Swapping side chains on a nanobody against a UPF0033 domain protein

The starting design is a nanobody of 116 residues, modelled against a largely helical face of a UPF0033 domain-containing protein from Comamonadaceae. All structures and effects on binding described here are computed, and none has been checked by experiment.

Target sequence: MSGPNHNQRETPANQATPELDARGLGSPLPVLRAHRAMRELLPGEQLRVLTSHPQTVTEFQLLAKHVPGCELLSQEEREGSFVHLLLRRR

Starting nanobody: QVQLQESGGGLVQPGGSLRLSCAASGDVDSLDFIGWYRQSPGKQRELVATIIYGLSGIHVYSVKGRFTISRENAKNAWYLQMNSLKPEDTGVYYCHAVLQNYRQSWGQGTQVTVSS

Modelled complex:
């Protein structure tokens, strides 16, 4: 009598990406708050940042380019807001 | 607390250049950000150029490439080089600092007037 064993793919069921709501904040606060929050993550963790102004698209690209261990995974516009996904690599 | 002192403003003809300086004093070890803002007559204050302080070698080009921001590494001083000035660049230019605890500091401003 042998039941089938399936390869089980373990997906962490409760790994919610932390979110920083920086909408309504003027330049340069969204980037500065995101930089501080990234320093409190563990390597491999991500941070989602919400912003209101289009200039934050470039500002977050510059942050990721120049902060060691910080990677910009995506940017998208949603209903008048911008969403930036950052990864702490190390 | 951080105190900011701007200088270098003045009257200039269209097409001319000015170099603005911002000197920071006080608790400069807490600085996280320095940027330049301007306020044109009848308008709200707006960001012109910025450096993300504490991130070595970062420059943020100003609008349309006529303005260049830089810093003096051996001093607590930052510069805004403004070239090819136009009458619409007229306004009060402010240096702005944000500390690591998110407190903000502004200079008194320096007037730039571009007029033929």
């Amino acid at each position: 009598m042998s039941g089938p064993n399936h390869n089980q793919r373990e997906t962490p069921a409760n790994q919610a990406t932390p979110e920083l709501d920086a909408r309504g904040l003027g330049s340069p606060l969204p980037v500065l708050r995101a930089h501080r929050a990234m320093r409190e993550l563990l390597p491999g963790e991500q941070l989602r940042v919400l912003t209101s102004h289009p200039q934050t698209v470039t500002e977050f690209q510059l942050l990721a380019k120049h902060v060691p261990g910080c990677e910009l995974l995506s940017q998208e516009e949603r209903e008048g807001s911008f969403v930036h996904l950052l990864l702490r690599r190390r | 607390q951080v105190q900011l002192q701007e200088s270098g403003g003045g009257l200039v003809q269209p097409g001319g250049s000015l170099r603005l300086s911002c000197a920071a004093s006080g608790d400069v070890d807490s600085l996280d950000f320095i940027g330049w803002y301007r306020q044109s007559p009848g308008k709200q204050r707006e960001l012109v150029a910025t450096i993300i302080y504490g991130l070595s070698g970062i420059h943020v080009y100003s609008v349309k490439g006529r303005f260049t921001i830089s810093r003096e590494n051996a001093k607590n001083a930052w510069y805004l080089q403004m070239n090819s000035l136009k009458p619409e660049d007229t306004g009060v230019y402010y240096c702005h600092a944000v500390l690591q605890n998110y407190r903000q500091s502004w200079g008194q401003g320096t007037q730039v007037t571009v007029s033929s």

Residues are numbered sequentially along each chain, without an antibody numbering scheme. The binder's Phe33 (CDR1) and Val98 (CDR3) rest on the target's Pro28 and Leu32, while framework Tyr37 hydrogen-bonds to the backbone of target Ser27. In CDR3, the backbone of Gln100 bonds to target Arg36, and Tyr102 lies against Arg33 and Arg36. In CDR2, Leu55 meets target His35 and Val67. Every swap is in the binder, and each candidate is built from and compared with the reference, the best design so far.

What happens with proline in place of Asp32, a CDR1 residue that grazes target Leu32, and phenylalanine in place of Leu55, which meets His35 and Val67? The candidate is expected to be a weaker binder. It has no reliable pose, so neither swap can be singled out, and the starting design remains the reference.

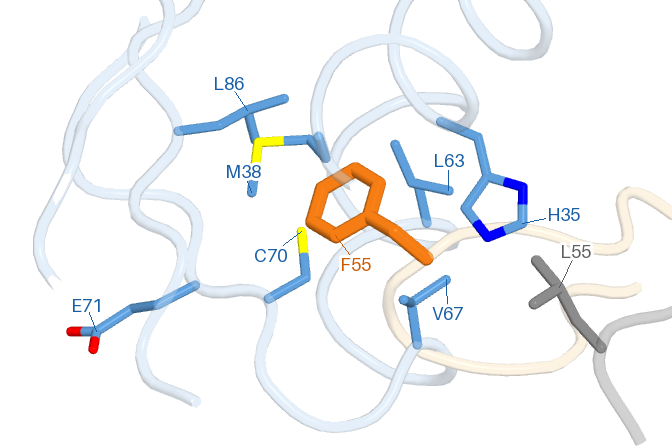
Phenylalanine in place of Leu55, laid onto the earlier pose near His35, Leu63 and Val67, with the old side chain gray, the new one orange and target residues blue. Throughout, dashed lines are the polar contacts of just the one model drawn; only those that persist from model to model count as bonds in the text.

How does glutamate in place of Asp32 fare, given aspartate's faint contact with target Leu32? It brings a predicted gain and becomes the reference. Glu32 rests on Leu32 and forms a salt bridge with Arg36, probably because one extra methylene brings its charge within reach. Elsewhere, binder Ile52, Leu55 and Tyr61 gain contacts with target Leu32, Arg39 and His66, respectively.

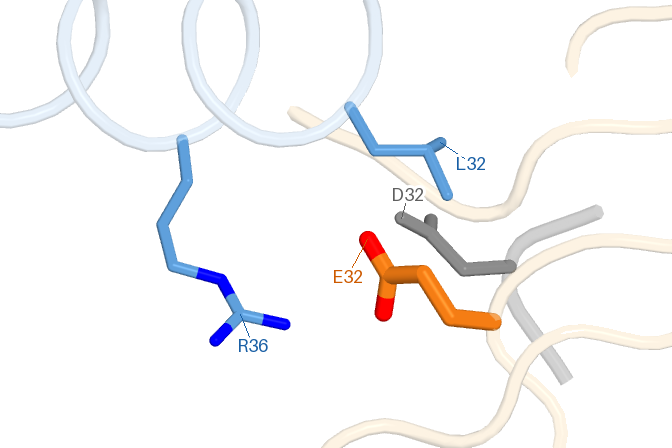
Glutamate in place of Asp32, with target Leu32 and Arg36.

Leu55 now lies against target His35 and Arg39, so what follows from proline in place of Leu55? The swap is predicted to destabilize the complex and is dropped. Pro55 keeps no lasting contact, suggesting that its short ring cannot cover the surface leucine does.

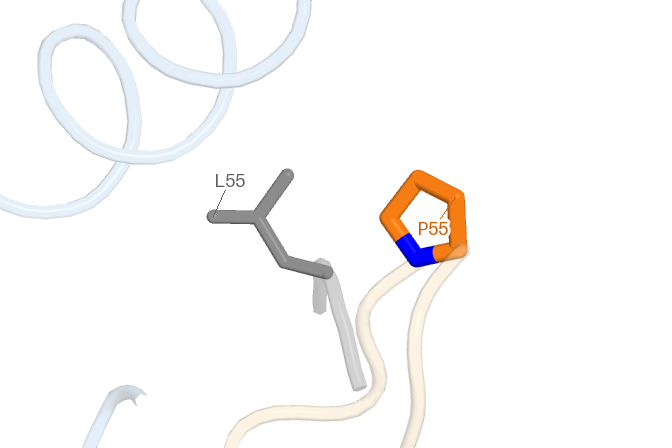
Proline in place of Leu55, with the old binder laid onto the new pose and no target residue near enough to draw.

What about leucine in place of Gln104, a CDR3 residue resting on target Leu29? The result is a predicted loss, and glutamine stays. Leucine touches the same hydrophobic neighbour, so the contacts do not explain the difference.

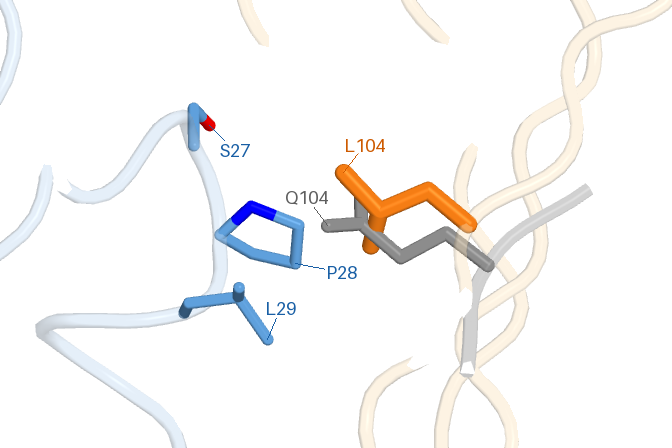
Leucine in place of Gln104, with target Ser27, Pro28 and Leu29.

What comes of isoleucine in place of Phe33, which covers target Pro28 and Leu32, plus glutamate in place of Ser56, a CDR2 residue with no regular partner? The candidate is expected to be a much weaker binder and is discarded. Its pose is uncertain. Isoleucine may cover the patch less well than a flat ring, though glutamate could also contribute.

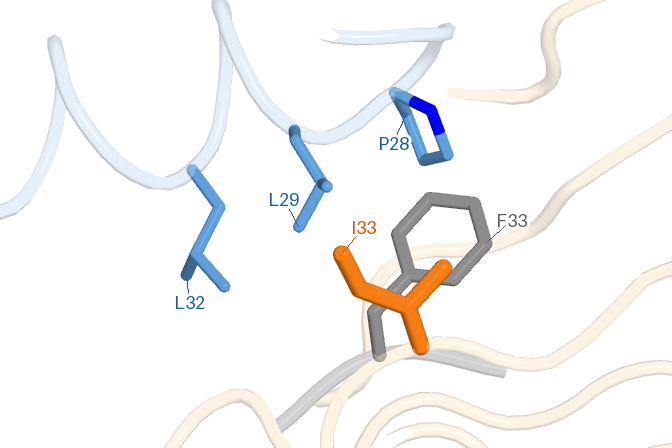
Isoleucine in place of Phe33, with target Pro28, Leu29 and Leu32.

Suppose isoleucine in place of Phe33 comes instead with asparagine in place of His96, a CDR3 residue that also touches target Pro28? A large predicted loss follows, leaving the reference unchanged. No dependable pose emerges, perhaps because two rings that enclose Pro28 disappear together.

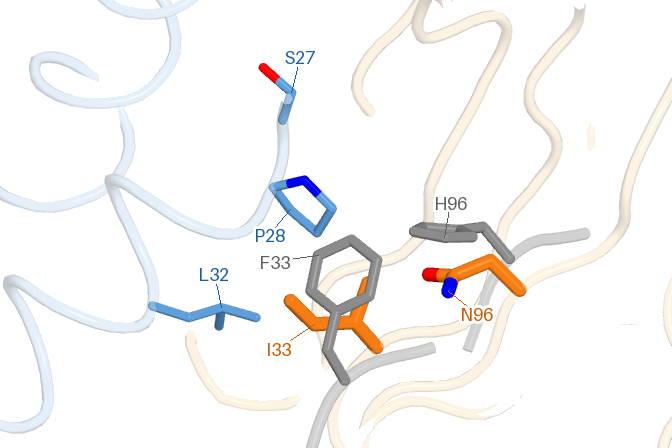
Isoleucine in place of Phe33 and asparagine in place of His96, with target Ser27, Pro28 and Leu32.

Val98 sits on target Pro28 and Leu32, while Tyr102 spans Leu29, Arg33 and Arg36 and hydrogen-bonds to Arg36. What is the effect of leucine in place of Val98 and tryptophan in place of Tyr102? The pair is predicted to destabilize the complex severely and is not kept. The model cannot place this binder with confidence. Both side chains grow, so crowding at either site is plausible.

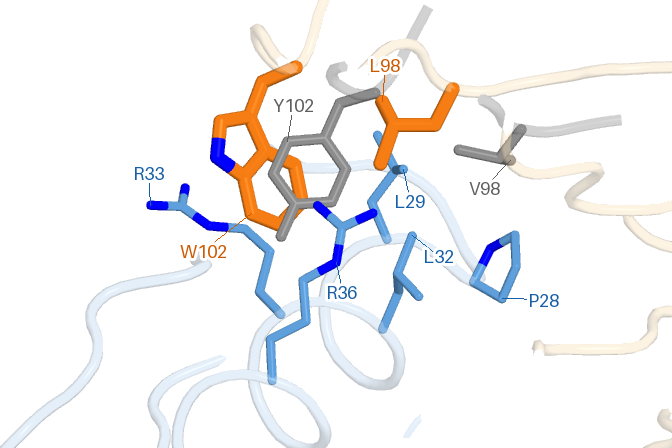
Leucine in place of Val98 and tryptophan in place of Tyr102, with target Pro28, Leu32, Arg33 and Arg36.

Does leucine in place of Ile52, the CDR2 residue against target Leu32, make a difference? Predicted binding is essentially unchanged, and the reference keeps isoleucine. Leu52 only brushes Leu32 and Leu63, so this position seems to tolerate either hydrophobic shape.

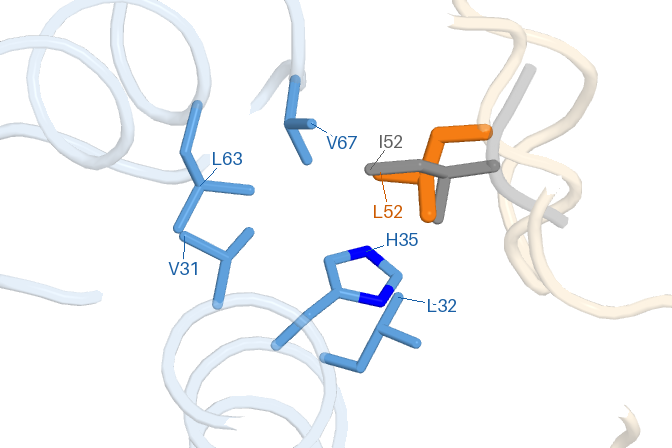
Leucine in place of Ile52, with target Val31, Leu32, His35 and Leu63.

What results from leucine in place of Phe33, over target Pro28 and Leu32, and lysine in place of Tyr102, beside Arg33 and Arg36? This candidate is expected to be a far weaker binder and is set aside. No pose is trustworthy. Two aromatic rings are gone, and lysine's positive charge may be repelled by the arginines.

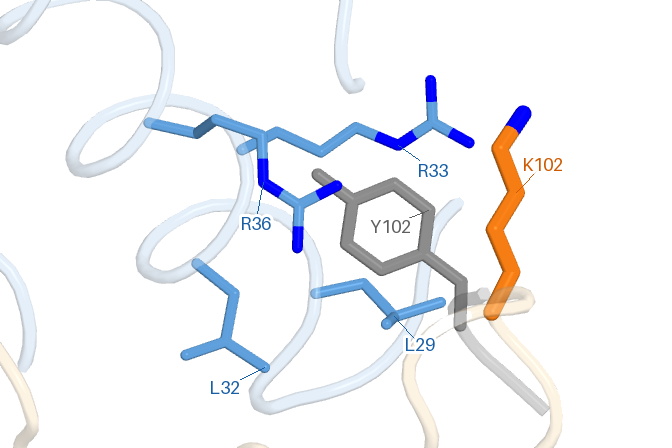
Lysine in place of Tyr102, laid onto the earlier pose near target Leu29, Arg33 and Arg36.

And if leucine in place of Phe33 accompanies serine in place of Tyr102, altering the same contacts? The predicted loss is again large, and neither swap is kept. The pose remains unresolved without any added charge, so repulsion cannot explain both results. Losing one or both rings is the likelier common cause.

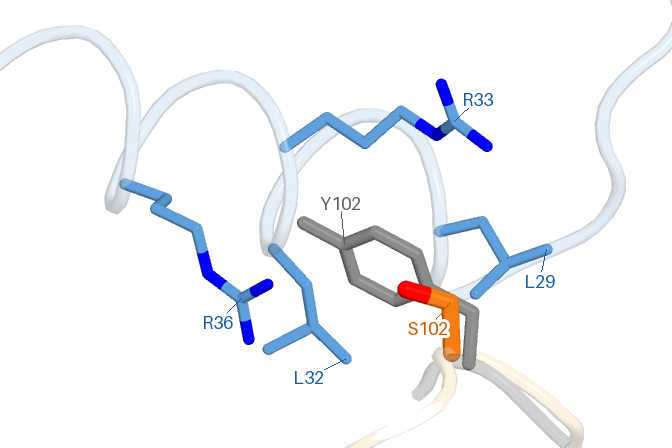
Serine in place of Tyr102, laid onto the earlier pose near target Leu29, Arg33 and Arg36.

Leu55 meets target His35 and Arg39, while Ser56 holds nothing consistently. How does proline in place of Leu55 fare with aspartate in place of Ser56? The pair is predicted to stabilize the complex greatly, and joins Glu32 in the new reference. Pro55 only skims His35 and Arg39, but Asp56 hydrogen-bonds to His35 and lies against Arg39, where a negative charge is well suited. Since proline alone gives a predicted loss, aspartate appears to make the difference, although it may need proline to position it.

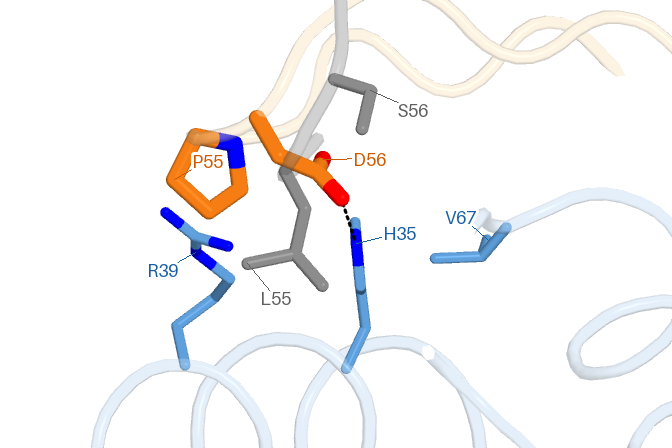
Proline in place of Leu55 and aspartate in place of Ser56, with the old binder laid onto the new pose near target His35, Arg39 and Val67.

What does leucine in place of Gly54 do, where CDR2 just brushes target His35? It gives a large predicted loss, so glycine stays. Leu54 presses against His35, but binder Gln104 loses its contact with Leu29. A side chain here may distort the loop or shift the whole binder.

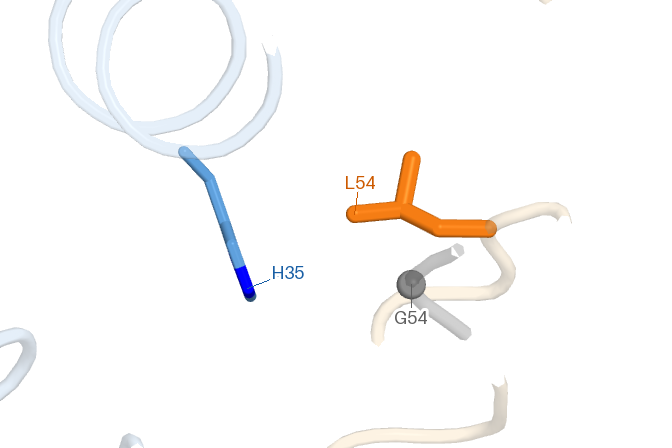
Leucine in place of Gly54, with target His35.

What about asparagine in place of Gly54, near target His35, with phenylalanine in place of Tyr102, which hydrogen-bonds to Arg36? The candidate is expected to be a much weaker binder and is not adopted. Asn54 bonds to His35 and Arg39, and binder His59 gains contact with His35. Phe102 keeps tyrosine's neighbours but lacks its hydrogen bond. The missing hydroxyl, the loss of glycine's backbone freedom, or both may outweigh the added contacts.

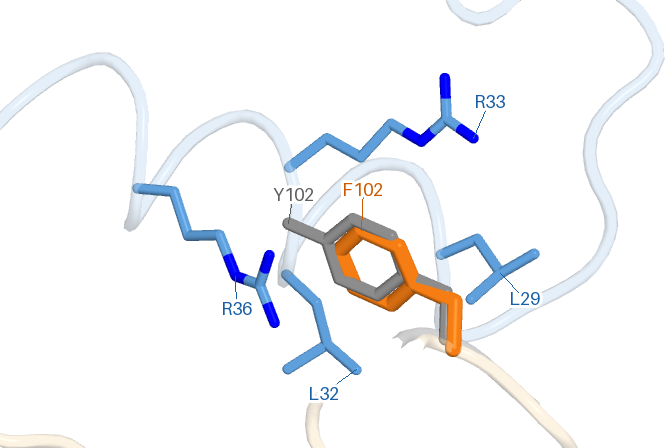
Phenylalanine in place of Tyr102, with target Leu29, Arg33 and Arg36.

How does leucine in place of Gln104, still against target Leu29, behave in the current reference? It is predicted to destabilize the complex sharply, and glutamine is retained. Leu104 hardly reaches Leu29, and binder Gln100 loses its backbone bond to Arg36. Glutamine may help set the shape of CDR3, which would also fit the earlier result.

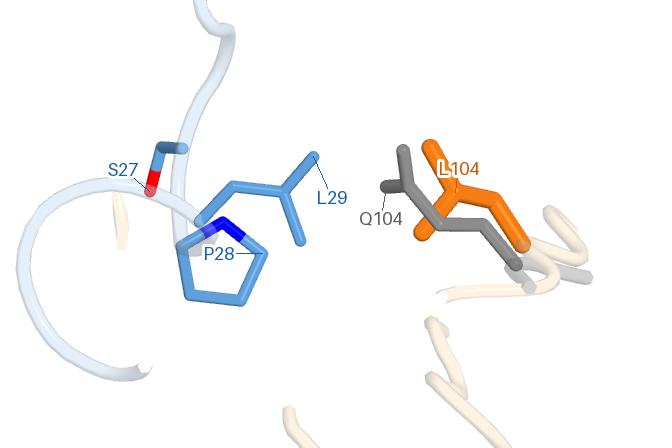
Leucine in place of Gln104, with target Ser27, Pro28 and Leu29.

What follows from leucine in place of Phe33, on target Pro28 and Leu32, and glutamate in place of Asp56, which engages His35 and Arg39? A heavy predicted loss leaves the reference standing. With no credible pose, glutamate's extra length cannot be judged separately from the missing ring.

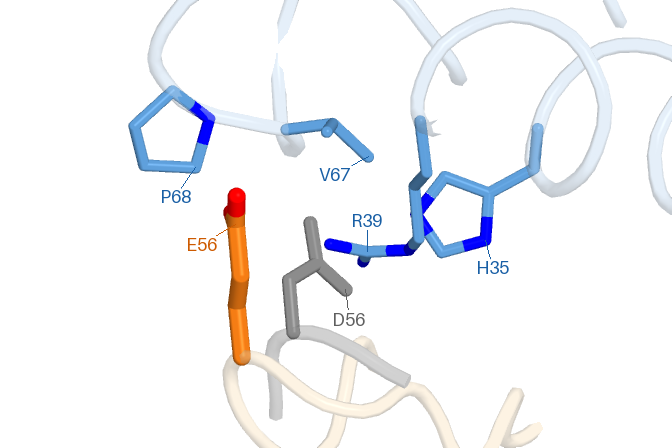
Glutamate in place of Asp56, with target His35, Arg39 and Val67.

How do histidine in place of Phe33 and valine in place of Asp56 affect those same two patches? The candidate is expected to be a far weaker binder and is dropped. It finds no convincing pose. Histidine brings polarity to a hydrophobic patch and valine removes a charge beside Arg39, so either could be responsible.

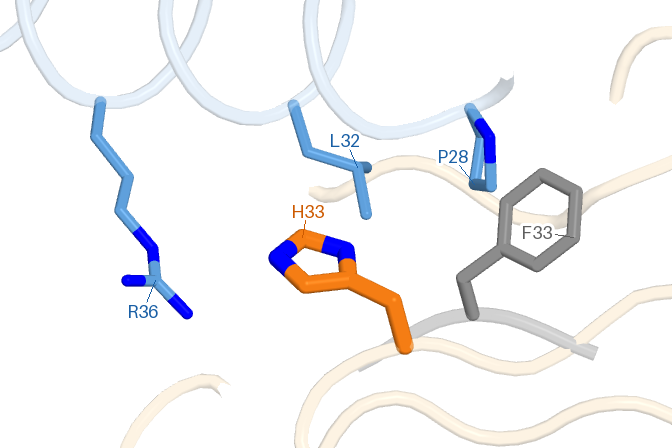
Histidine in place of Phe33, with target Pro28, Leu32 and Arg36.

The best design overall carries Glu32, Pro55 and Asp56. It has a confidently modelled interface and is expected to be a much stronger binder than the starting design.

Final nanobody: QVQLQESGGGLVQPGGSLRLSCAASGDVDSLEFIGWYRQSPGKQRELVATIIYGPDGIHVYSVKGRFTISRENAKNAWYLQMNSLKPEDTGVYYCHAVLQNYRQSWGQGTQVTVSS

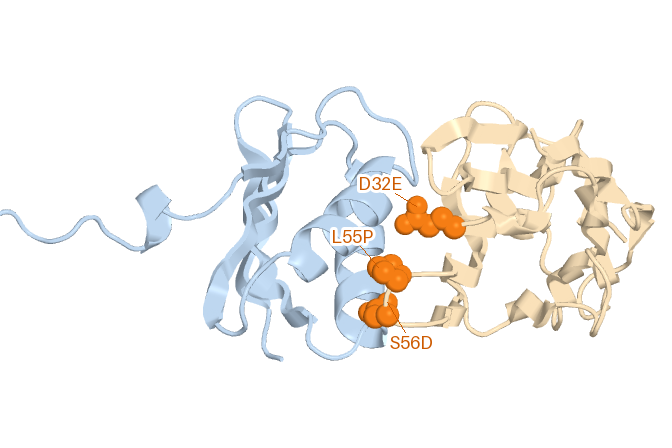
The whole final complex, with the target pale blue, the binder pale orange and side chains that differ from the start as orange spheres.

For this target, the predictions favor a hydrophobic centre bordered by acidic side chains. Binder Phe33, His96 and Val98 cover target Pro28, with Phe33, Val98 and Ile52 on Leu32. Glutamate at binder position 32 reaches Arg36, and aspartate at 56, alongside Pro55, engages His35 and Arg39. Tyr102 supplies a ring and a hydrogen bond beside Arg33 and Arg36, supported by Gln100 on Arg36 and Gln104 on Leu29. The framework contributes too, with Tyr37 at target Ser27, Leu47 at Glu59, and Tyr61 and Val63 at Leu62, while His59 of CDR2 meets target His66 and Val67.

The predictions argue against leucine at 104, a side chain at 54, and proline at 55 without the neighbouring aspartate. Phe33 and Tyr102 also look worth keeping, since every candidate replacing either shows a large predicted loss, though neither is ever swapped alone.